# Design review: a minibinder for a Treponema UPF0178 protein

Target, UPF0178 protein SAMN02745149_00874: MTHIWIDADSCPRLVREYTADYAQKNHLPLTLVANKPVPAGSDEKNFEMVICPAEKDAADNYIVSSASEKDIVITRDILLAERLVAKNISVINDRGTAFTKDNIQDKIADRNFDLQLAQIGLGGSKKNSYGEKEFSKFKKCFERELQKLKN

Starting binder, 67 residues: QSLEELREQLELARQRLRRLERRAAEQAAQPEPPHPGSPRYGGVPPRHLKQLYRIIRRLRRRIRRAQ

In silico complex, binder last:
């Protein structure tokens, strides 16, 4: 049975709420992992919330040690994604990217380059708001990746 | 954004571009191309050079319009 994991420290509300509703309707276990409580929505007792210490990488380590190859992890953290992909765990972000062994190093290189540009004041406003366009891409990616796990 | 800030950003972008071009040239001069497991694997993606060229072109255009 597929277990859904959310790295909730930076997860948009739309993603949390959709995923919780999806998990409830499809009878899939869902765990949110964070270093402080996140809003659960009005009726979210169908999922587990795990609060990790505010130590470096505590939530990441919990997800990596707890998730299995039949599971899916939702995270914005590319370094966590790299660790999960190395263990053959399905990983997607909130903008519709599925991380794979084939693409993860390119994604890391792009993230590092963007950080270097930002450090010298050349980063554009990459803090795009999270809206319906991004959420639509997430939903399609999430459902596609879950379909792959059903077989 | 002031003209002085734009000129400083342009100089920083040019310095970064020269650094990446030097790295790309050094990789092209290697006797064997990079492969997975090589310390040089992942080098300088062409898309990063293209991004800097676009930034520089935009900064030059904004400076011209501010003068």
């Amino acid at each position: 049975m597929t277990h859904i994991w959310i790295d909730a420290d930076s997860c948009p509300r739309l993603v949390r709420e959709y995923t919780a509703d999806y998990a409830q309707k499809n009878h899939l276990p869902l765990t949110l992992v964070a270093n402080k409580p996140v809003p659960a929505g009005s009726d979210e007792k169908n999922f587990e919330m795990v609060i990790c210490p505010a130590e470096k990488d505590a939530a990441d380590n919990y997800i990596v040690s707890s998730a299995s190859e039949k599971d899916i992890v939702i995270t914005r953290d590319i370094l966590l994604a790299e660790r999960l992909v190395a263990k053959n765990i399905s990983v997607i972000n909130d903008r519709g990217t599925a991380f794979t062994k084939d693409n993860i190093q390119d994604k890391i290189a792009d993230r590092n380059f963007d950080l270097q540009l930002a450090q010298i004041g050349l980063g554009g406003s990459k803090k795009n708001s999270y809206g319906e366009k991004e959420f639509s891409k997430f939903k399609k990616c999430f459902e596609r990746e879950l379909q792959k796990l059903k077989n | 954004q002031s003209l002085e800030e734009l000129r400083e950003q342009l100089e920083l972008a040019r310095q970064r571009l020269r650094r990446l071009e030097r790295r790309a040239a050094e990789q092209a001069a290697q006797p064997e191309p990079p492969h997975p497991g090589s310390p040089r694997y992942g080098g300088v993606p062409p898309r990063h050079l293209k991004q800097l060229y676009r930034i520089i072109r935009r900064l030059r255009r904004r400076i011209r319009r501010a003068q």

The site runs along a target helix, from acidic Asp106 and Asp110, past Ala109, Phe113 and Gln116, to nonpolar Leu117 and Ile120 and a loop carrying Gly121 and Leu122. The binder has two helices joined by a long loop. Its first helix lies toward the target's Leu122, its second reaches the aspartates, and both meet Phe113. Every structure and every effect on binding described here is predicted by computation, not measured.

## 1. Q9K, R47I and I55V

With Q9K, R47I and I55V, computed binding goes down sharply, and the binder cannot be placed reliably. Originally, binder Gln9 hydrogen-bonds to the backbone of target Gly121, Arg47 forms salt bridges with target Asp106 and Asp110, and Ile55 grazes target Leu117 and Leu122. Losing the charge pairing is a plausible cause, but this step cannot separate the substitutions.

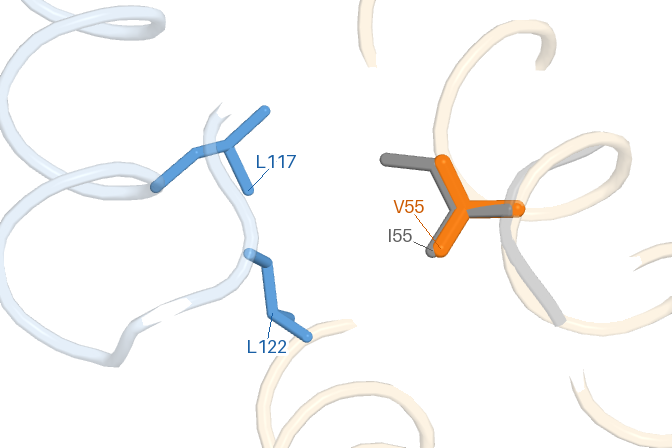
I55V laid onto the earlier pose, with the old side chain gray, the new one orange, and target Leu117 and Leu122 blue. Throughout, dashed lines are the polar contacts of just the one model drawn; the text goes by what most predictions agree on, which may be fewer bonds.

## 2. R7E, R18A and H48N

R7E, R18A and H48N bring a large predicted loss, leaving no dependable model of the complex. Binder Arg7 and Arg18 have no lasting target contact, whereas His48 lies against target Ala109 and Phe113 and hydrogen-bonds to Asp110. Removing its ring may matter, as may reducing the binder's positive charge.

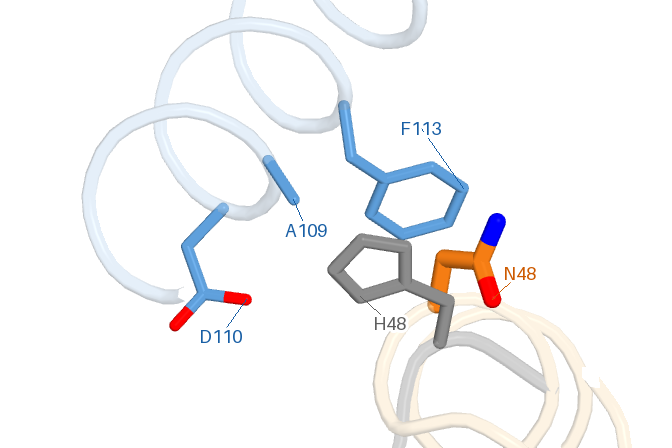
H48N superimposed on the earlier pose, beside target Ala109, Asp110 and Phe113.

## 3. I55L

I55L is inferior by the score, so the starting design remains the incumbent. In the second helix, leucine rests against target Leu122, which isoleucine only grazes, but the binder shifts. Its loop residues Ser38 and Arg40 gain polar contacts with target Asp106, while its Leu20 leaves target Phe113. The new contacts apparently do not make up for that displacement.

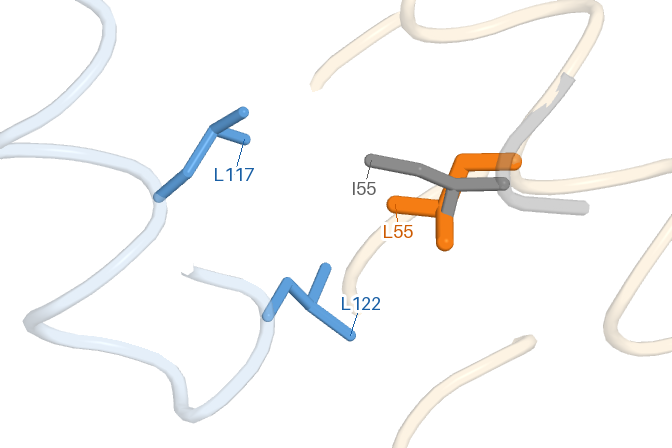
I55L beside target Leu117 and Leu122.

## 4. R16K

R16K gives a predicted gain and becomes the incumbent. At this first-helix position, lysine hydrogen-bonds to target Gln116 just as arginine does, and keeps the positive charge. The contacts do not explain the improvement.

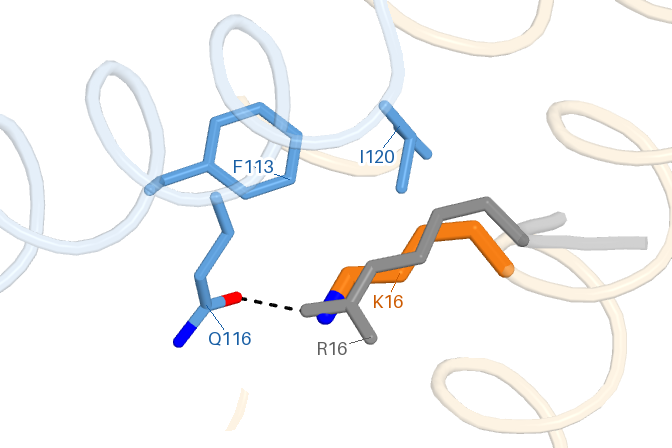
R16K with target Phe113, Gln116 and Ile120.

## 5. L52A

L52A makes the design far less likely to bind, by the model. Leu52, in the binder's second helix, sits against target Phe113, and with alanine no convincing placement emerges. A methyl group is probably too short to cover the aromatic ring.

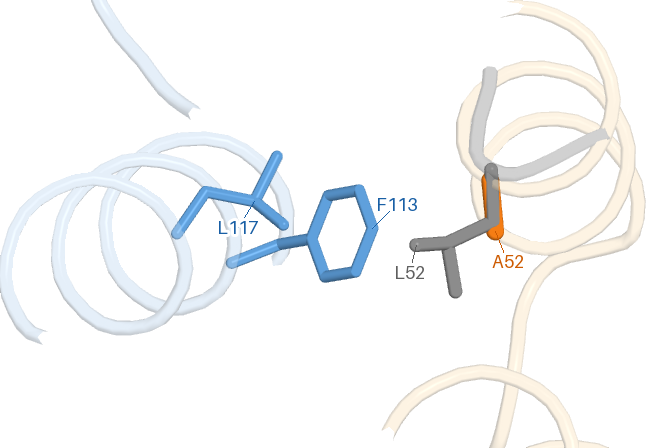
L52A near target Phe113 and Leu117.

## 6. K16R, R47M and I55V

Combining K16R, R47M and I55V sends computed binding far down and leaves the arrangement uncertain. The binder gives up Lys16, shortens residue 55, and loses the charge that pairs Arg47 with target Asp106 and Asp110. Methionine is long and flexible but cannot form salt bridges, a likely liability that is not isolated here.

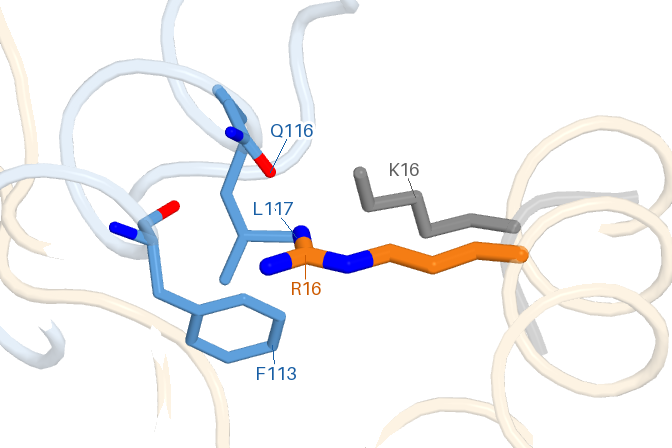
K16R overlaid on the earlier pose, with target Phe113, Gln116 and Leu117.

## 7. A13Y

The A13Y variant is predicted to bind much more weakly. Ala13, in the binder's first helix, lightly touches target Leu122. Tyrosine may be too bulky for that space, though without a trustworthy structure of the variant, crowding remains an inference.

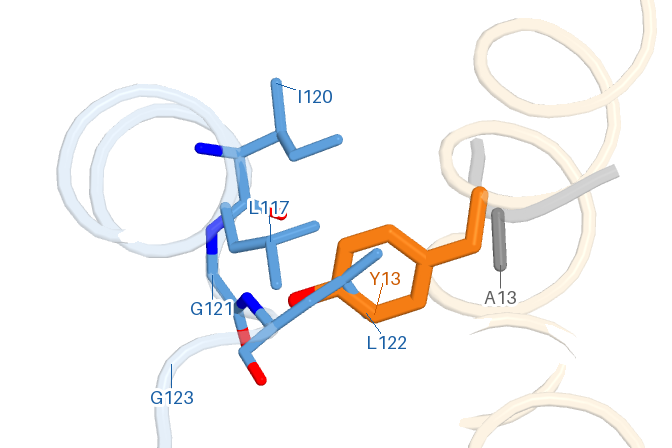
A13Y laid onto the earlier pose, among target Leu117, Ile120, Gly121, Leu122 and Gly123.

## 8. R47G

R47G alone causes a large predicted loss, with no settled binding position. It removes the side chain that forms salt bridges with target Asp106 and Asp110 and hydrogen-bonds to the Asp106 backbone. Glycine may also loosen the binder's helix, but lost charge is the explanation that fits steps 1 and 6 as well.

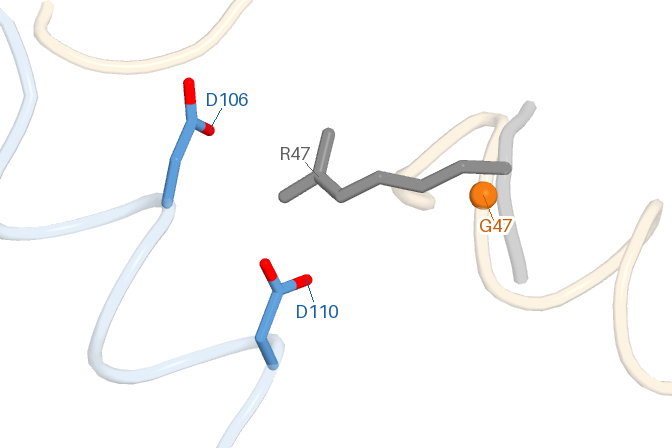
R47G superimposed on the earlier pose, opposite target Asp106 and Asp110.

## 9. L12D, K16I and Y41G

With L12D, K16I and Y41G, computed binding goes up, and all three are carried forward. Binder Asp12 lies against target Ile120, as leucine did. Ile16 trades lysine's hydrogen bond for packing against target Gln116 and Ile120. In the binder loop, Gly41 grazes target Gln105, where tyrosine had no persistent contact.

Elsewhere, binder Ile55 settles onto target Leu117, and Arg47 loses its hydrogen bond to the backbone of target Asp106. Better nonpolar packing could account for the gain, but no single substitution can take the credit.

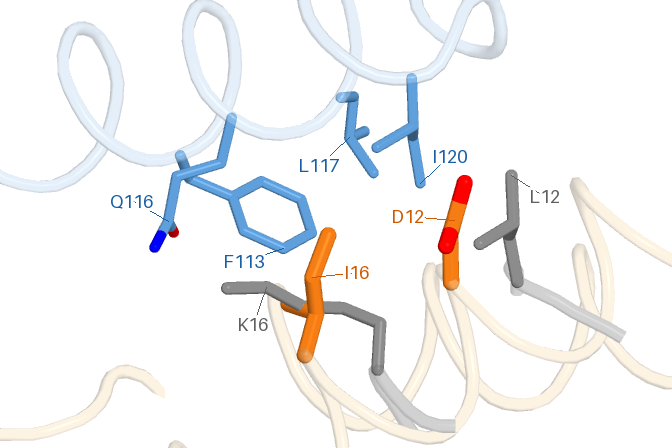
K16I and L12D with target Phe113, Gln116, Leu117 and Ile120.

## 10. L20Q

L20Q leaves computed binding about level and is not kept. Binder Leu20 presses against target Phe113, while glutamine only brushes Phe113 and Gln116. This first-helix contact with the ring seems more dispensable than that of binder Leu52, although the replacements differ.

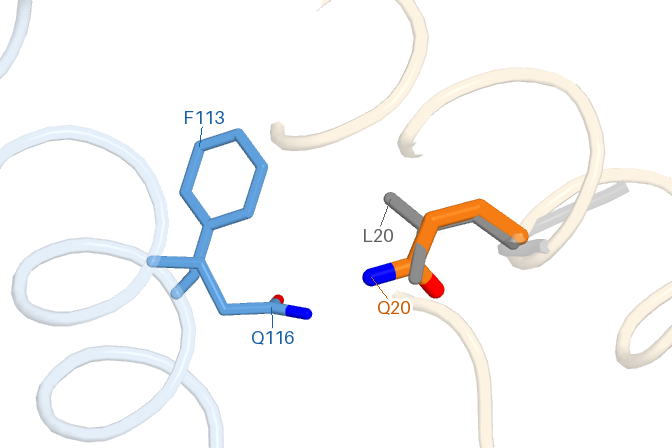
L20Q beside target Phe113 and Gln116.

## 11. S38G, G41P and I55Q

Together, S38G, G41P and I55Q roughly tie with the incumbent by the score, so it stays. Binder residue 38 moves its faint contact from target Gln105 to Asp102, and Pro41 rests on target Gln105. Gln55 gives up packing against target Leu117 and just reaches Leu122. These effects may cancel, or each may be small.

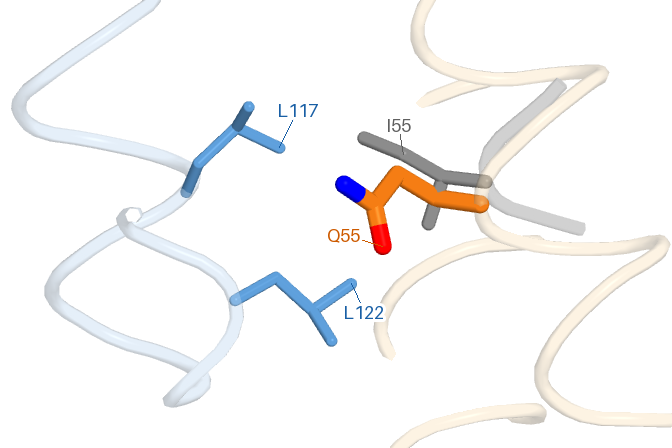
I55Q near target Leu117 and Leu122.

## 12. R40F

R40F makes no appreciable predicted difference and is set aside. In the binder loop, Arg40 has no stable target partner, and phenylalanine only skims target Asn112. Binder Pro36 gains contact with target Glu82, and the Gly41 backbone hydrogen-bonds to Asn112, so added contacts need not improve a design.

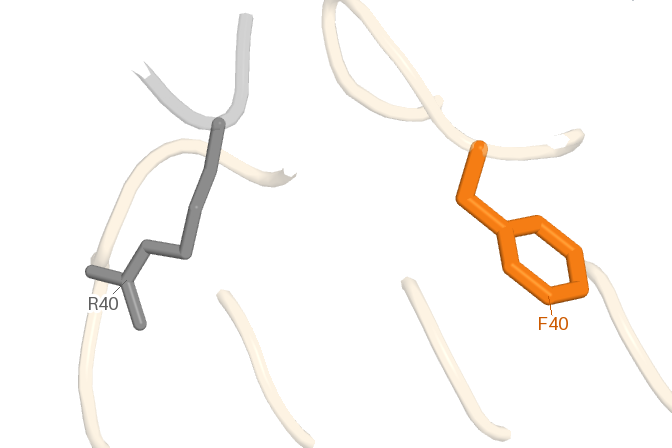
R40F with the old binder laid onto the new pose and no target residue near enough to draw.

## 13. G41Q

After G41Q, computed binding is essentially unchanged, and the binder keeps glycine. Either residue only grazes target Gln105, so the longer polar side chain appears to find nothing useful to hold.

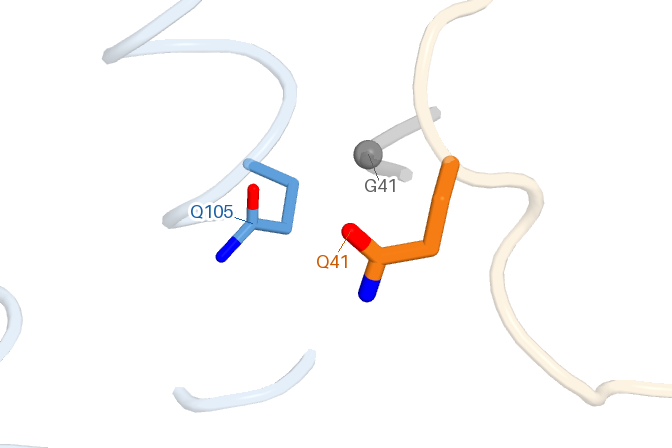
G41Q beside target Gln105.

## 14. I55M

I55M is about as likely to bind as the incumbent, by the model, and does not replace it. Methionine preserves the packing against target Leu117 and extends it to Leu122. Its flexible chain seems to fit this nonpolar patch without adding an advantage.

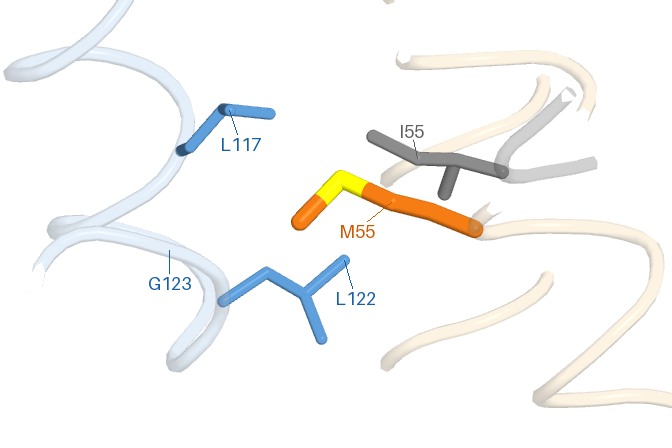
I55M with target Leu117, Leu122 and Gly123.

## 15. I55F

I55F is far inferior by the score. Where isoleucine fits against target Leu117, phenylalanine yields no credible complex. Since methionine is tolerated, the rigid, broad ring is the likely problem: a nonpolar patch still constrains shape.

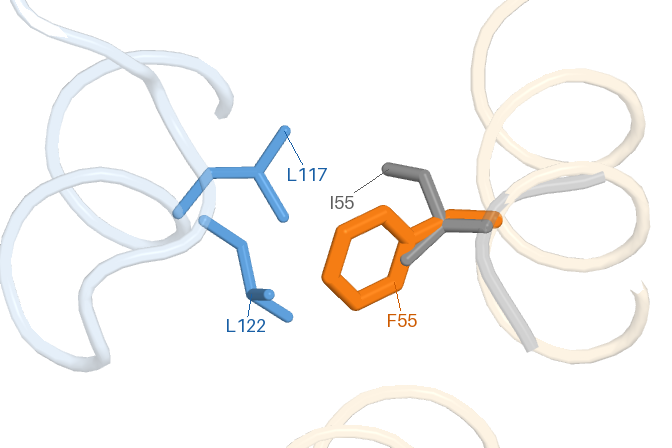
I55F overlaid on the earlier pose, next to target Leu117 and Leu122.

## 16. G43I

G43I is predicted to bind more tightly and becomes the incumbent. Gly43, in the binder loop, has no lasting target contact, whereas isoleucine lies against target Gln105 and Asp106. Even polar residues offer carbon surface to pack against, which may explain the gain. The branched side chain could also restrain the loop.

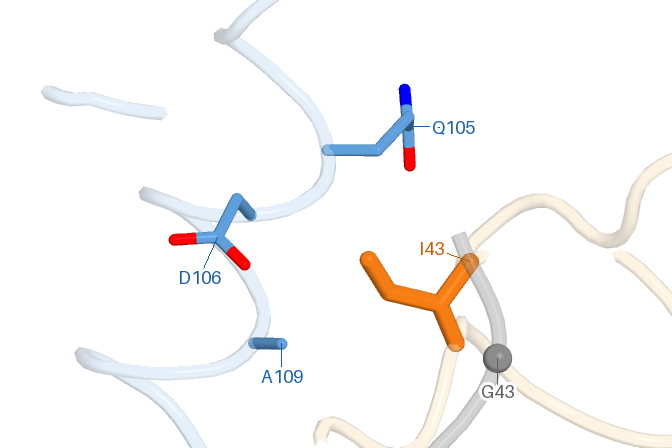
G43I with target Gln105, Asp106 and Ala109.

## 17. H48N

On its own, H48N produces a predicted loss, so histidine stays. Asparagine retains the hydrogen bond to target Asp110 and contact with Phe113, but no longer covers Ala109. This suggests that the histidine ring contributes packing as well as polarity. The drop is smaller than in step 2, which involved other substitutions and an earlier incumbent.

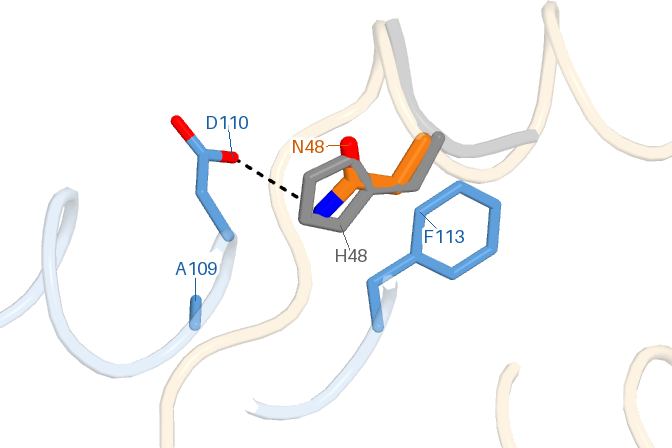
H48N beside target Ala109, Asp110 and Phe113.

## 18. P36D

With P36D, computed binding holds roughly steady, and the incumbent stands. Binder Pro36 rests against target Gln105 and Ile108, while aspartate makes no sustained contact. That part of the loop's packing appears dispensable.

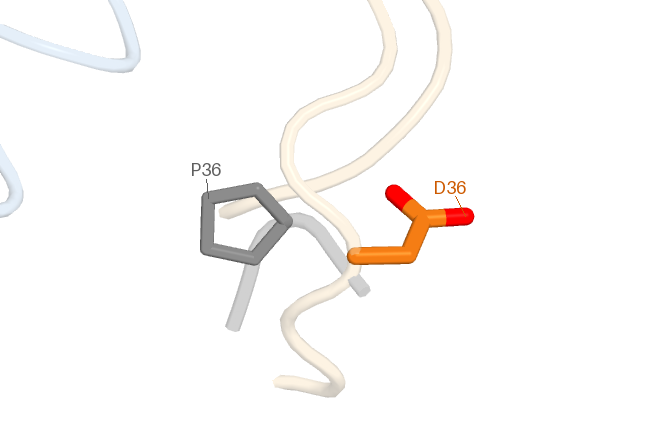
P36D with the old binder laid onto the new pose and no target residue close enough to show.

## The resulting design

The best design comes from step 16. It differs from the start by L12D, R16I, Y41G and G43I, is far superior by the score, and has a confidently predicted interface.

Final binder: QSLEELREQLEDARQILRRLERRAAEQAAQPEPPHPGSPRGGIVPPRHLKQLYRIIRRLRRRIRRAQ

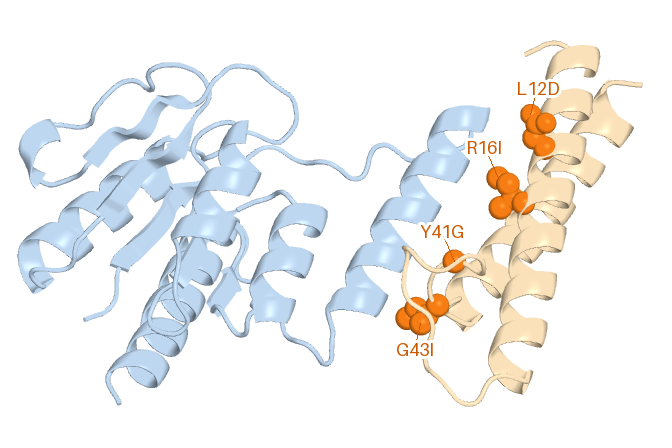
The final complex, with the target pale blue, the binder pale orange, and side chains that differ from the start as orange spheres.

## What this target wants

The predictions favor a second helix with Arg47 pairing with target Asp106 and Asp110, His48 combining a hydrogen bond to Asp110 with packing on Ala109 and Phe113, and Leu52 covering Phe113. They also favor isoleucine at binder loop position 43, against target Gln105 and Asp106. In the first helix, Ile16 against target Gln116 and Ile120 is supported only in company with binder Asp12 and Gly41.

Binder position 13 appears to need a small side chain, and position 55 suits isoleucine or methionine. Positions 20, 36, 38, 40 and 41 tolerate the replacements tried. The predictions disfavor removing the charge at 47, shrinking 48 or 52, placing aromatic rings at 13 or 55, and, at least in the starting design, using leucine at 55.